# Changing a nanobody against the nicking enzyme V.NaeI

The target was the type II nicking enzyme V.NaeI (vsr) from *Lentzea aerocolonigenes*.

Target sequence: MSDKSSRAAARARAHASGTYPAPLNAGRSRNMQANRRSGTKPEAALRSALFKLGYRYRKDFLLRLGDGVKVKPDIVFTARKVAVFIDGCFWHVCPDHGRQPTTNEWYWSPKLRRNVERDRTVNQSLTNAGWRVLRVWEHEELQDAVAAVVDTLHHLEHGFDTSAED

Starting nanobody, numbered sequentially along the chain: DVQLVESGGGLVQAGGSLRLSCAASGFEFSDYAMYWGRQAPGKGREWVSDISDSGGSTYYASSVKGRFTISRDNAKNTLYLQMNNLKPEDTALYYCAKDVYFDSSGYEDYWGQGTQVTVSS

The predicted pose of the binder on its target:
């Protein structure tokens, strides 16, 4: 297989550490959030796309980590120890779309704090247990999210350097 | 079925203390963060305090910090709120709640029916 075409795709979207992928386009408008409006959850769209490409994974799989942390990633590749999360912009306080609620702040402000702190704990615990963590915002294009997952799996197989960004 | 049953409320004079309990069943208690909320007559609902699933992290609203202590006993499936130096403005229906982490299907928190605390001056 030619590494050049795979490397070009990987350079566009390579992420390996559980940081969120950089957006491919600043002007995204039809993404995994659009699928949610049609009644399709973003995680279901990503799962379906990966399945059609021949990938097999566990969904809703409970991971019990050695430090007592329990988590259900949206997609789990058990053999390769890759955990994928689809993060809603509101719920996980996305830098671009996150905002403090003005209605029912008594409920939402502490809820959002707990979500952010839980995300940090989960990432650390998974990393400490040897998992690669990939988090993808729901506002990302589906194709971009798919590429990020594939690049992460390919990097683990081939040792791709993820420090280079395009 | 998820059940959260609060107890320990009552009438107490200002400066007094109460300890609230919340007995939980129908779910794995140790997997979830828990919180206390309250609703005073004529006022909106207010978050009071929350505690992580292990009990290692606690947080308090500024109005109760230093006076209230949240704790949990995962072996007994019970959440607690120790309330000291009570003030008339602490008068409210206090309820406990199960927090649902966003990344699971179903975002709905579950709340108990509450226990009344009345602080007389």
């Amino acid at each position: 297989m030619s590494d050049k075409s795979s490397r070009a795709a990987a350079r566009a979207r390579a992420h390996a550490s559980g940081t969120y992928p950089a957006p491919l386009n600043a002007g995204r408008s039809r993404n995994m959030q659009a699928n949610r409006r049609s009644g399709t959850k973003p995680e279901a769209a990503l799962r379906s796309a990966l399945f059609k490409l021949g990938y097999r994974y566990r969904k809703d799989f409970l991971l019990r980590l050695g430090d007592g942390v329990k988590v259900k990633p949206d997609i789990v590749f058990t053999a390769r120890k890759v955990a994928v999360f689809i993060d809603g912009c509101f719920w996980h306080v996305c830098p671009d779309h996150g905002r403090q609620p003005t209605t029912n702040e008594w409920y939402w402000s502490p809820k959002l704090r707990r979500n952010v702190e839980r995300d940090r704990t989960v990432n650390q615990s998974l990393t400490n247990a040897g998992w690669r963590v990939l988090r993808v915002w729901e506002h990302e294009e589906l194709q971009d999210a798919v590429a990020a997952v594939v690049d992460t799996l390919h990097h683990l197989e081939h040792g791709f350097d993820t420090s280079a960004e395009d | 079925d998820v059940q959260l049953v609060e107890s320990g409320g009552g009438l107490v004079q200002a400066g007094g203390s109460l300890r609230l309990s919340c007995a939980a069943s129908g779910f794995e208690f140790s997997d979830y963060a828990m919180y206390w909320g309250r609703q005073a007559p004529g006022k909106g609902r207010e978050w009071v305090s929350d505690i992580s699933d292990s009990g290692g992290s606690t947080y308090y609203a500024s109005s109760v910090k230093g006076r209230f202590t949240i704790s949990r006993d995962n072996a007994k499936n019970t959440l607690y709120l120790q309330m000291n130096n009570l003030k008339p403005e602490d008068t409210a229906l206090y309820y406990c709640a199960k927090d649902v982490y966003f990344d699971s299907s179903g975002y709905e928190d579950y709340w108990g029916q509450g226990t009344q605390v009345t602080v007389s001056s």

All structures and binding changes described here were predicted by computer, and none was measured.

## Trial 1

The binder received tryptophan in place of Asp99, glutamine in place of Phe102 and leucine in place of Tyr107, all in CDR3. Its rank hardly moved, so the starting design remained the parent sequence. Asp99 had formed salt bridges with target Lys111 and Arg114, whereas tryptophan packed against both, perhaps compensating for the lost charge pairing.

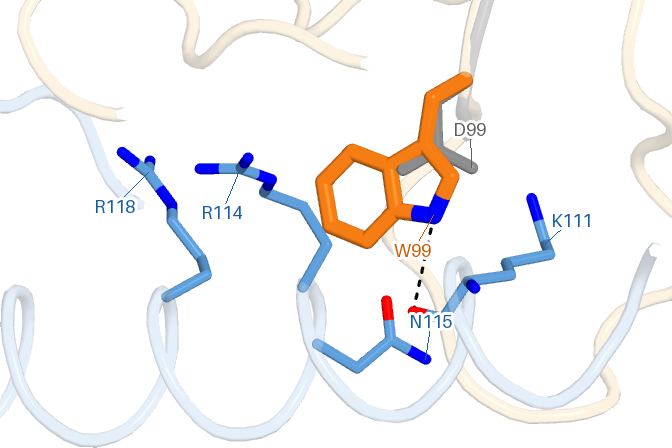
Tryptophan (orange) in place of Asp99 (gray, overlaid on the new pose), with target Lys111, Arg114, Asn115 and Arg118 (blue). In every panel, a dashed line is a polar contact in that particular model; a bond that most other predictions lack is treated as absent in the text.

## Trial 2

With asparagine in place of Tyr59, tyrosine in place of Val100, lysine in place of Tyr101 and tryptophan in place of Tyr107, the binder probably ranked lower and was set aside. It could not be positioned reliably. Binder Tyr59 and Tyr101 had hydrogen-bonded to target Glu117 and Asp119, respectively, and losing those tyrosines may have mattered.

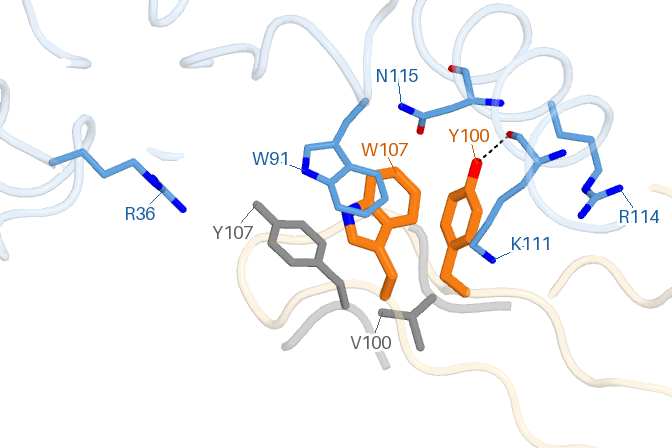
Tryptophan in place of Tyr107 and tyrosine in place of Val100, with target Trp91 and Lys111.

## Trial 3

This trial combined threonine in place of Glu28, tyrosine in place of Asp53, tyrosine in place of Phe102, glutamate in place of Asp103 and threonine in place of Ser105. The design ranked higher and became the parent sequence. In CDR2, position 53 traded a salt bridge with target Arg118 for packing against Val69 and Thr121. Binder residues 102 and 103 gained backbone hydrogen bonds to target His92, possibly because the pose shifted. No single change could be credited.

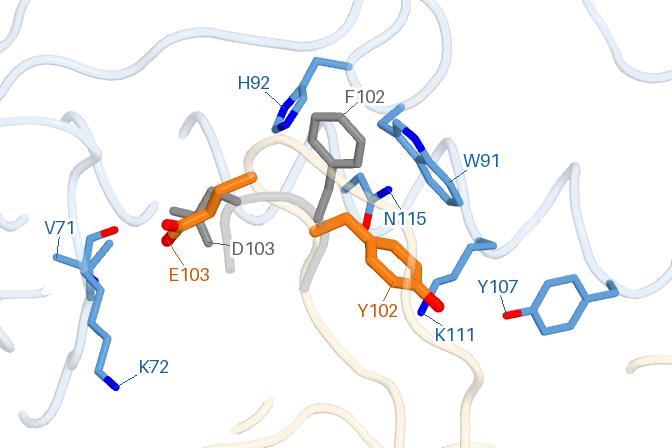
Tyrosine in place of Phe102 and glutamate in place of Asp103, with target Trp91 and His92.

## Trial 4

Leucine in place of Asp109 made the modelled interaction much weaker and was rejected. This CDR3 aspartate had hydrogen-bonded to target Tyr107 and formed a salt bridge with target Lys111. Leucine's side chain can do neither, which may explain why no dependable pose emerged.

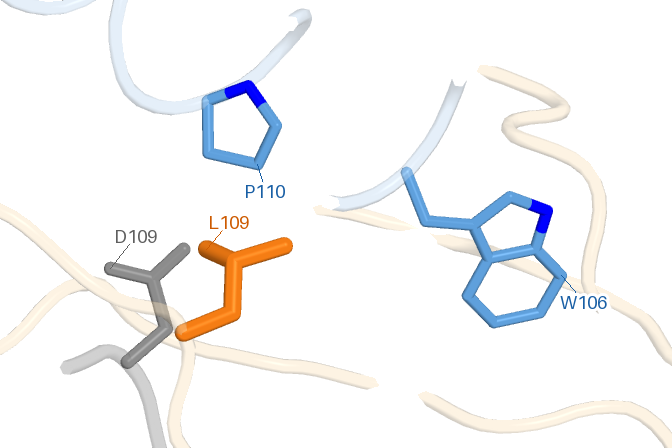
Leucine in place of Asp109, with target Trp106 and Pro110.

## Trial 5

Tyrosine in place of Ala33, tryptophan in place of Tyr102 and aspartate in place of Glu103 left the ranking about level and were not kept. Tyr33 lay against target Arg114 and Arg118, while Trp102 left target His92 for a patch including the amino terminus. The new contacts brought no net advantage.

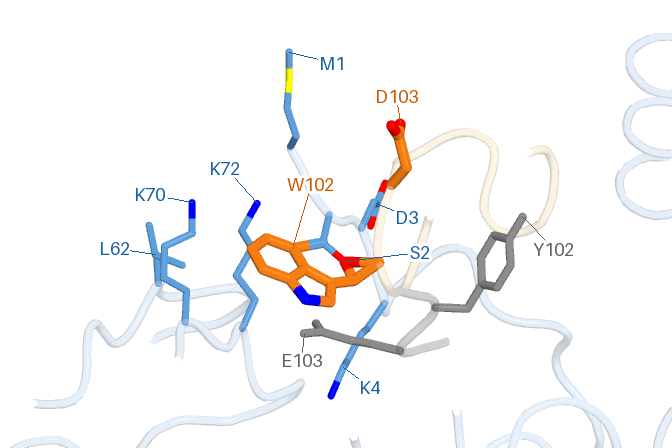
Tryptophan in place of Tyr102 and aspartate in place of Glu103, with target Met1, Ser2 and Lys4.

## Trial 6

Given tyrosine in place of Ala33, aspartate in place of Glu103 and phenylalanine in place of Glu108, the nanobody was about as likely to bind, by the model. The parent sequence stayed. Phe108 found nonpolar partners in target Tyr20 and Met32, and Asp103 hydrogen-bonded to target Trp91. The contacts did not explain the lack of gain.

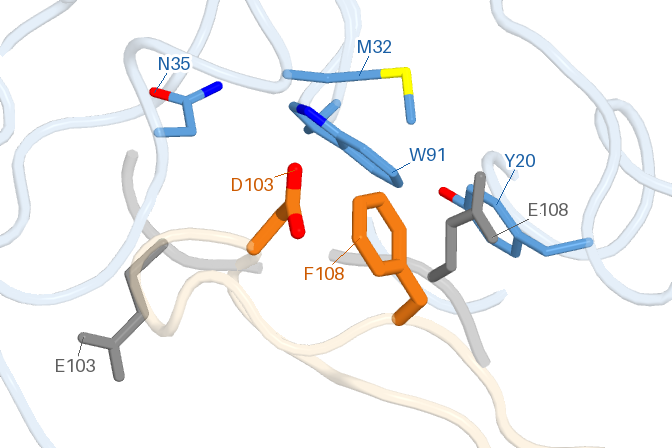
Aspartate in place of Glu103 and phenylalanine in place of Glu108, with target Tyr20, Met32 and Trp91.

## Trial 7

Pairing tyrosine in place of Ala33 with threonine in place of Val100 made little difference to the rank, and neither was retained. Tyr33 hydrogen-bonded to target Glu117. Position 100 kept its bond to target Lys111, made through the backbone and so available to either residue.

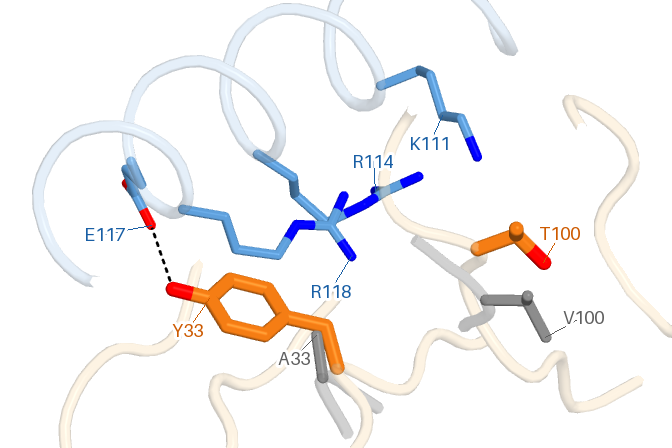
Tyrosine in place of Ala33 and threonine in place of Val100, with target Lys111 and Glu117.

## Trial 8

With glutamate in place of Asp31, the modelled interaction got stronger, and the change was carried forward. This CDR1 aspartate had paired with target Lys70, whereas glutamate formed salt bridges with both Lys70 and Arg64. Its extra methylene probably let the same charge reach both partners.

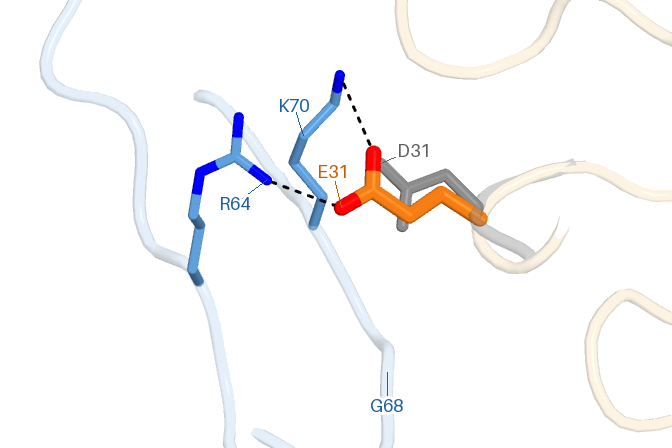
Glutamate in place of Asp31, with target Arg64, Gly68 and Lys70.

## Trial 9

Lysine in place of Asp50, in CDR2, ranked lower and was dropped. The aspartate had formed salt bridges with target Arg113 and Arg114, which would be expected to repel lysine. The binder adopted a different pose, with Lys50 against target Leu53 and Tyr55.

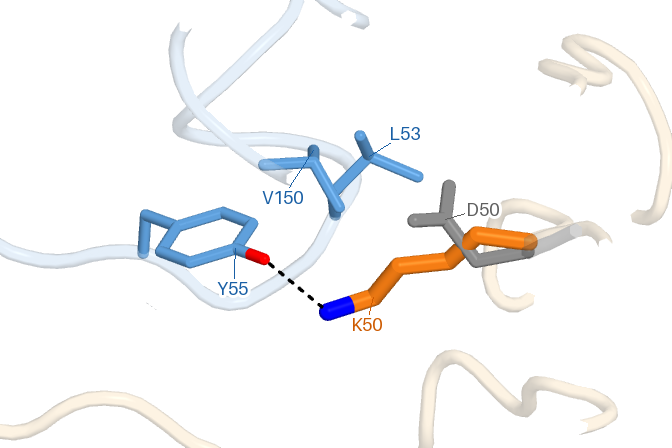
Lysine in place of Asp50, with target Leu53, Tyr55 and Val150.

## Trial 10

Aspartate in place of Glu103, tried alone, left the modelled interaction much as before, and the parent sequence stood. Glu103 had no lasting contact by this point. Aspartate hydrogen-bonded to target His92 but approached target Asp87 and Asp119, so repulsion may have cancelled the benefit.

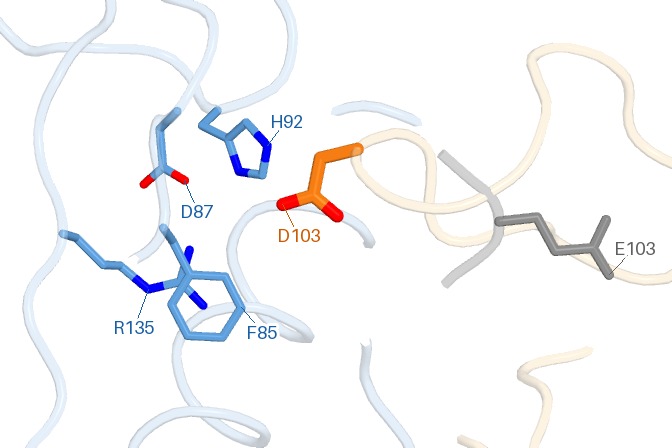
Aspartate in place of Glu103, with target Asp87 and His92.

## Trial 11

On its own, tyrosine in place of Ala33 ranked higher and entered the parent sequence. Alanine had only grazed target Arg114. The larger CDR1 side chain packed along target Arg114, Glu117 and Arg118 and hydrogen-bonded to Glu117, while binder Asp99 gained a salt bridge to Arg118. Filling space beside this helix probably helped. Trials 5 to 7 had carried other changes and lacked Glu31, and either difference might explain their level results.

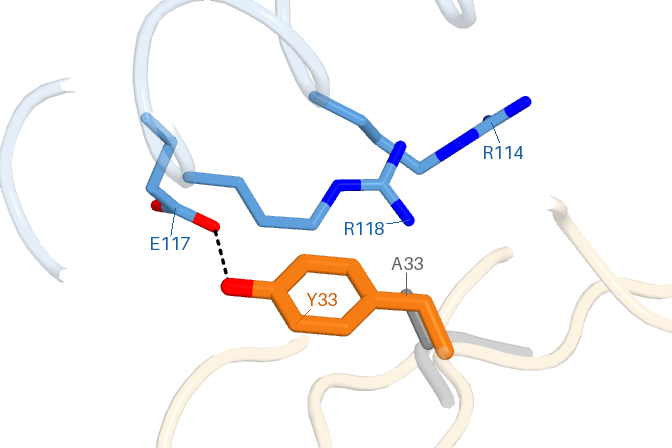
Tyrosine in place of Ala33, with target Arg114, Glu117 and Arg118.

## Trial 12

Next came histidine in place of Glu31, aspartate in place of Tyr33, tryptophan in place of Tyr101 and serine in place of Glu108. By the model, this design was far less likely to bind, and it was discarded. Its pose was uncertain, but it had lost two individually favorable residues, Glu31 and Tyr33, along with Tyr101, which had fitted against the target helix from Asn115 to Val122.

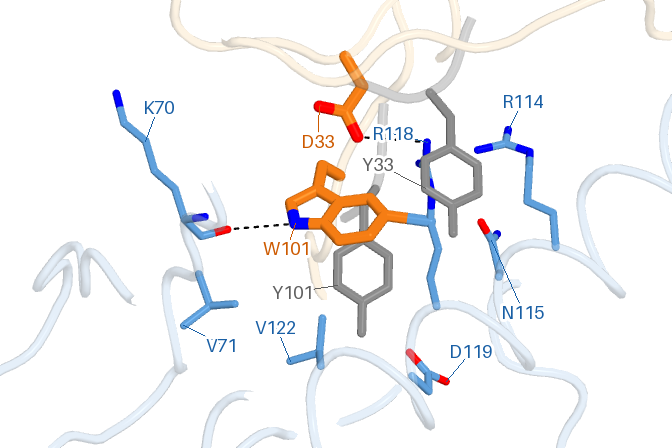
Tryptophan in place of Tyr101 and aspartate in place of Tyr33, with target Arg114, Arg118 and Asp119.

## Trial 13

The binder took glutamate in place of Tyr33, glutamine in place of Tyr35, tyrosine in place of Ser57, threonine in place of Tyr59 and aspartate in place of Tyr101. It ranked far lower and was not kept. No trustworthy pose was found. All the removed tyrosines had rested on the target's arginine-rich helix, suggesting that extra negative charge could not replace aromatic packing.

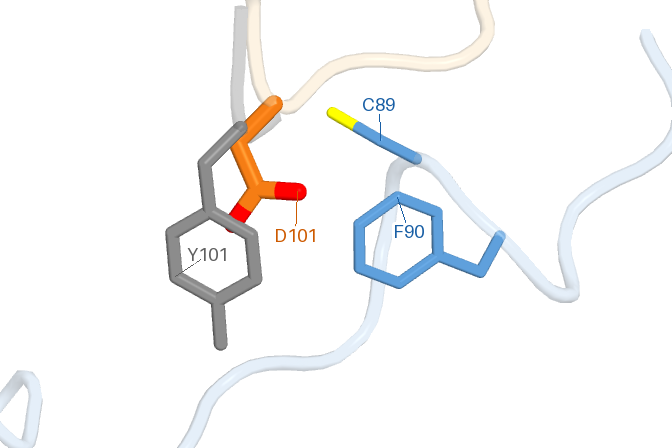
Aspartate in place of Tyr101, with target Cys89 and Phe90.

## Trial 14

CDR3 received valine in place of Ala97, threonine in place of Val100, arginine in place of Tyr102, aspartate in place of Glu103 and serine in place of Thr105. The model judged binding more likely, making this the parent sequence. Arg102 kept the packing against target Phe85 and His92 and added salt bridges to Asp74 and Asp87, despite nearing the target's positive Arg135. Binder Tyr107 also engaged His92. Either gain may have contributed, but neither was isolated.

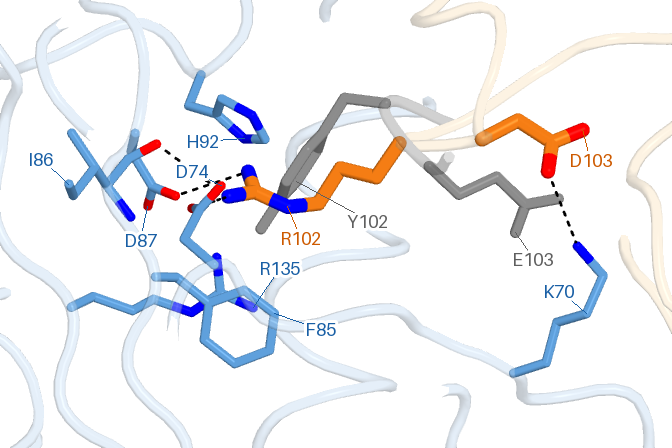
Arginine in place of Tyr102 and aspartate in place of Glu103, with target Asp74, Asp87 and His92.

## Trial 15

Histidine in place of Arg102, glutamate in place of Tyr107 and isoleucine in place of Glu108, all in CDR3, together strengthened the modelled interaction and were kept. His102 lacked arginine's salt bridges but packed against and hydrogen-bonded to target Trp91, formerly a partner of binder Tyr107. Glu107 made only glancing contact. Ile108 settled against target Arg11 and Tyr20, where glutamate had found no steady partner. The new packing may have outweighed the lost charge pairs.

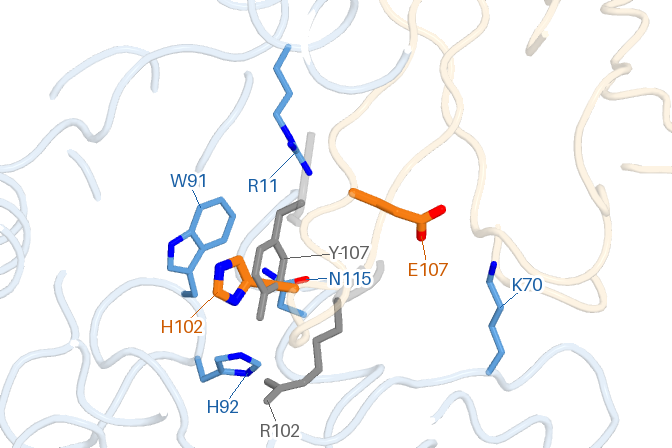
Histidine in place of Arg102 and glutamate in place of Tyr107, with target Arg11, Trp91 and His92.

## Trial 16

With tryptophan in place of Tyr53, leucine in place of Ile108 and valine in place of Tyr110, the binder ranked lower, so the parent sequence was retained. Trp53 added a hydrogen bond to the backbone of target Asp67, but Leu108 lost target Arg11, and Tyr101 lost its packing against target Val71 and His92. Those losses may have dominated. Position 110 had no regular contact before or after, though an indirect effect remained possible.

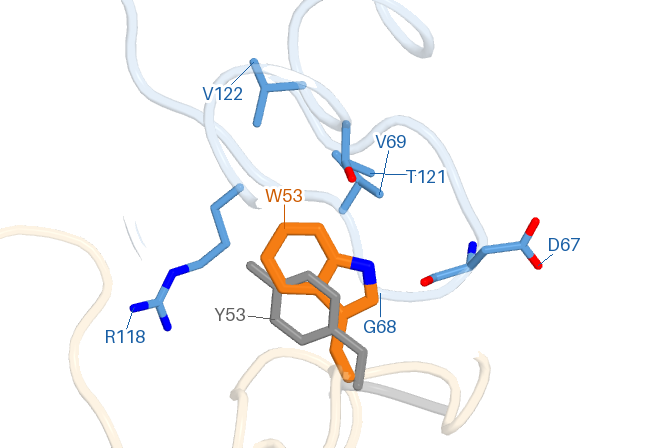
Tryptophan in place of Tyr53, with target Asp67, Val69 and Arg118.

## What the predictions favored

The best design came from trial 15 and ranked far higher than the start. It accumulated the changes of trials 3, 8, 11, 14 and 15, with positions 103 and 105 ending as they began.

Final sequence: DVQLVESGGGLVQAGGSLRLSCAASGFTFSEYYMYWGRQAPGKGREWVSDISYSGGSTYYASSVKGRFTISRDNAKNTLYLQMNNLKPEDTALYYCVKDTYHDSSGEIDYWGQGTQVTVSS

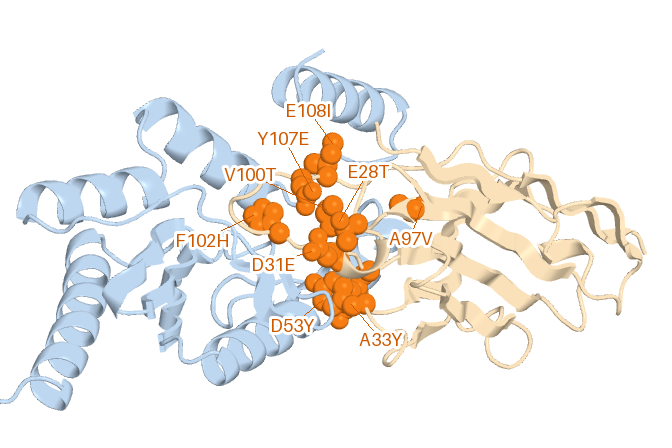
The final complex, with the target pale blue, the binder pale orange and side chains that differ from the start as orange spheres.

The predictions favored acidic binder residues facing the target's basic ones: Asp50, Asp99 and Asp109 along the helix bearing Lys111, Arg113, Arg114 and Arg118, and the longer Glu31 reaching Arg64 and Lys70. They also favored tyrosines at binder positions 33, 35, 53, 59 and 101, which packed along that helix, some hydrogen-bonding to target Glu117 or Asp119. Framework Arg45, Trp47 and Trp111 covered target Trp106 and Pro110. Binder position 102 accepted varied side chains, and His102 and the nonpolar Ile108 were supported only as part of a combination.

The model disfavored a positive charge at binder position 50, leucine at 109 and combinations that removed the helix-facing tyrosines, all of which replaced Tyr101. Added contacts alone were a poor guide, since several designs gained them without ranking higher.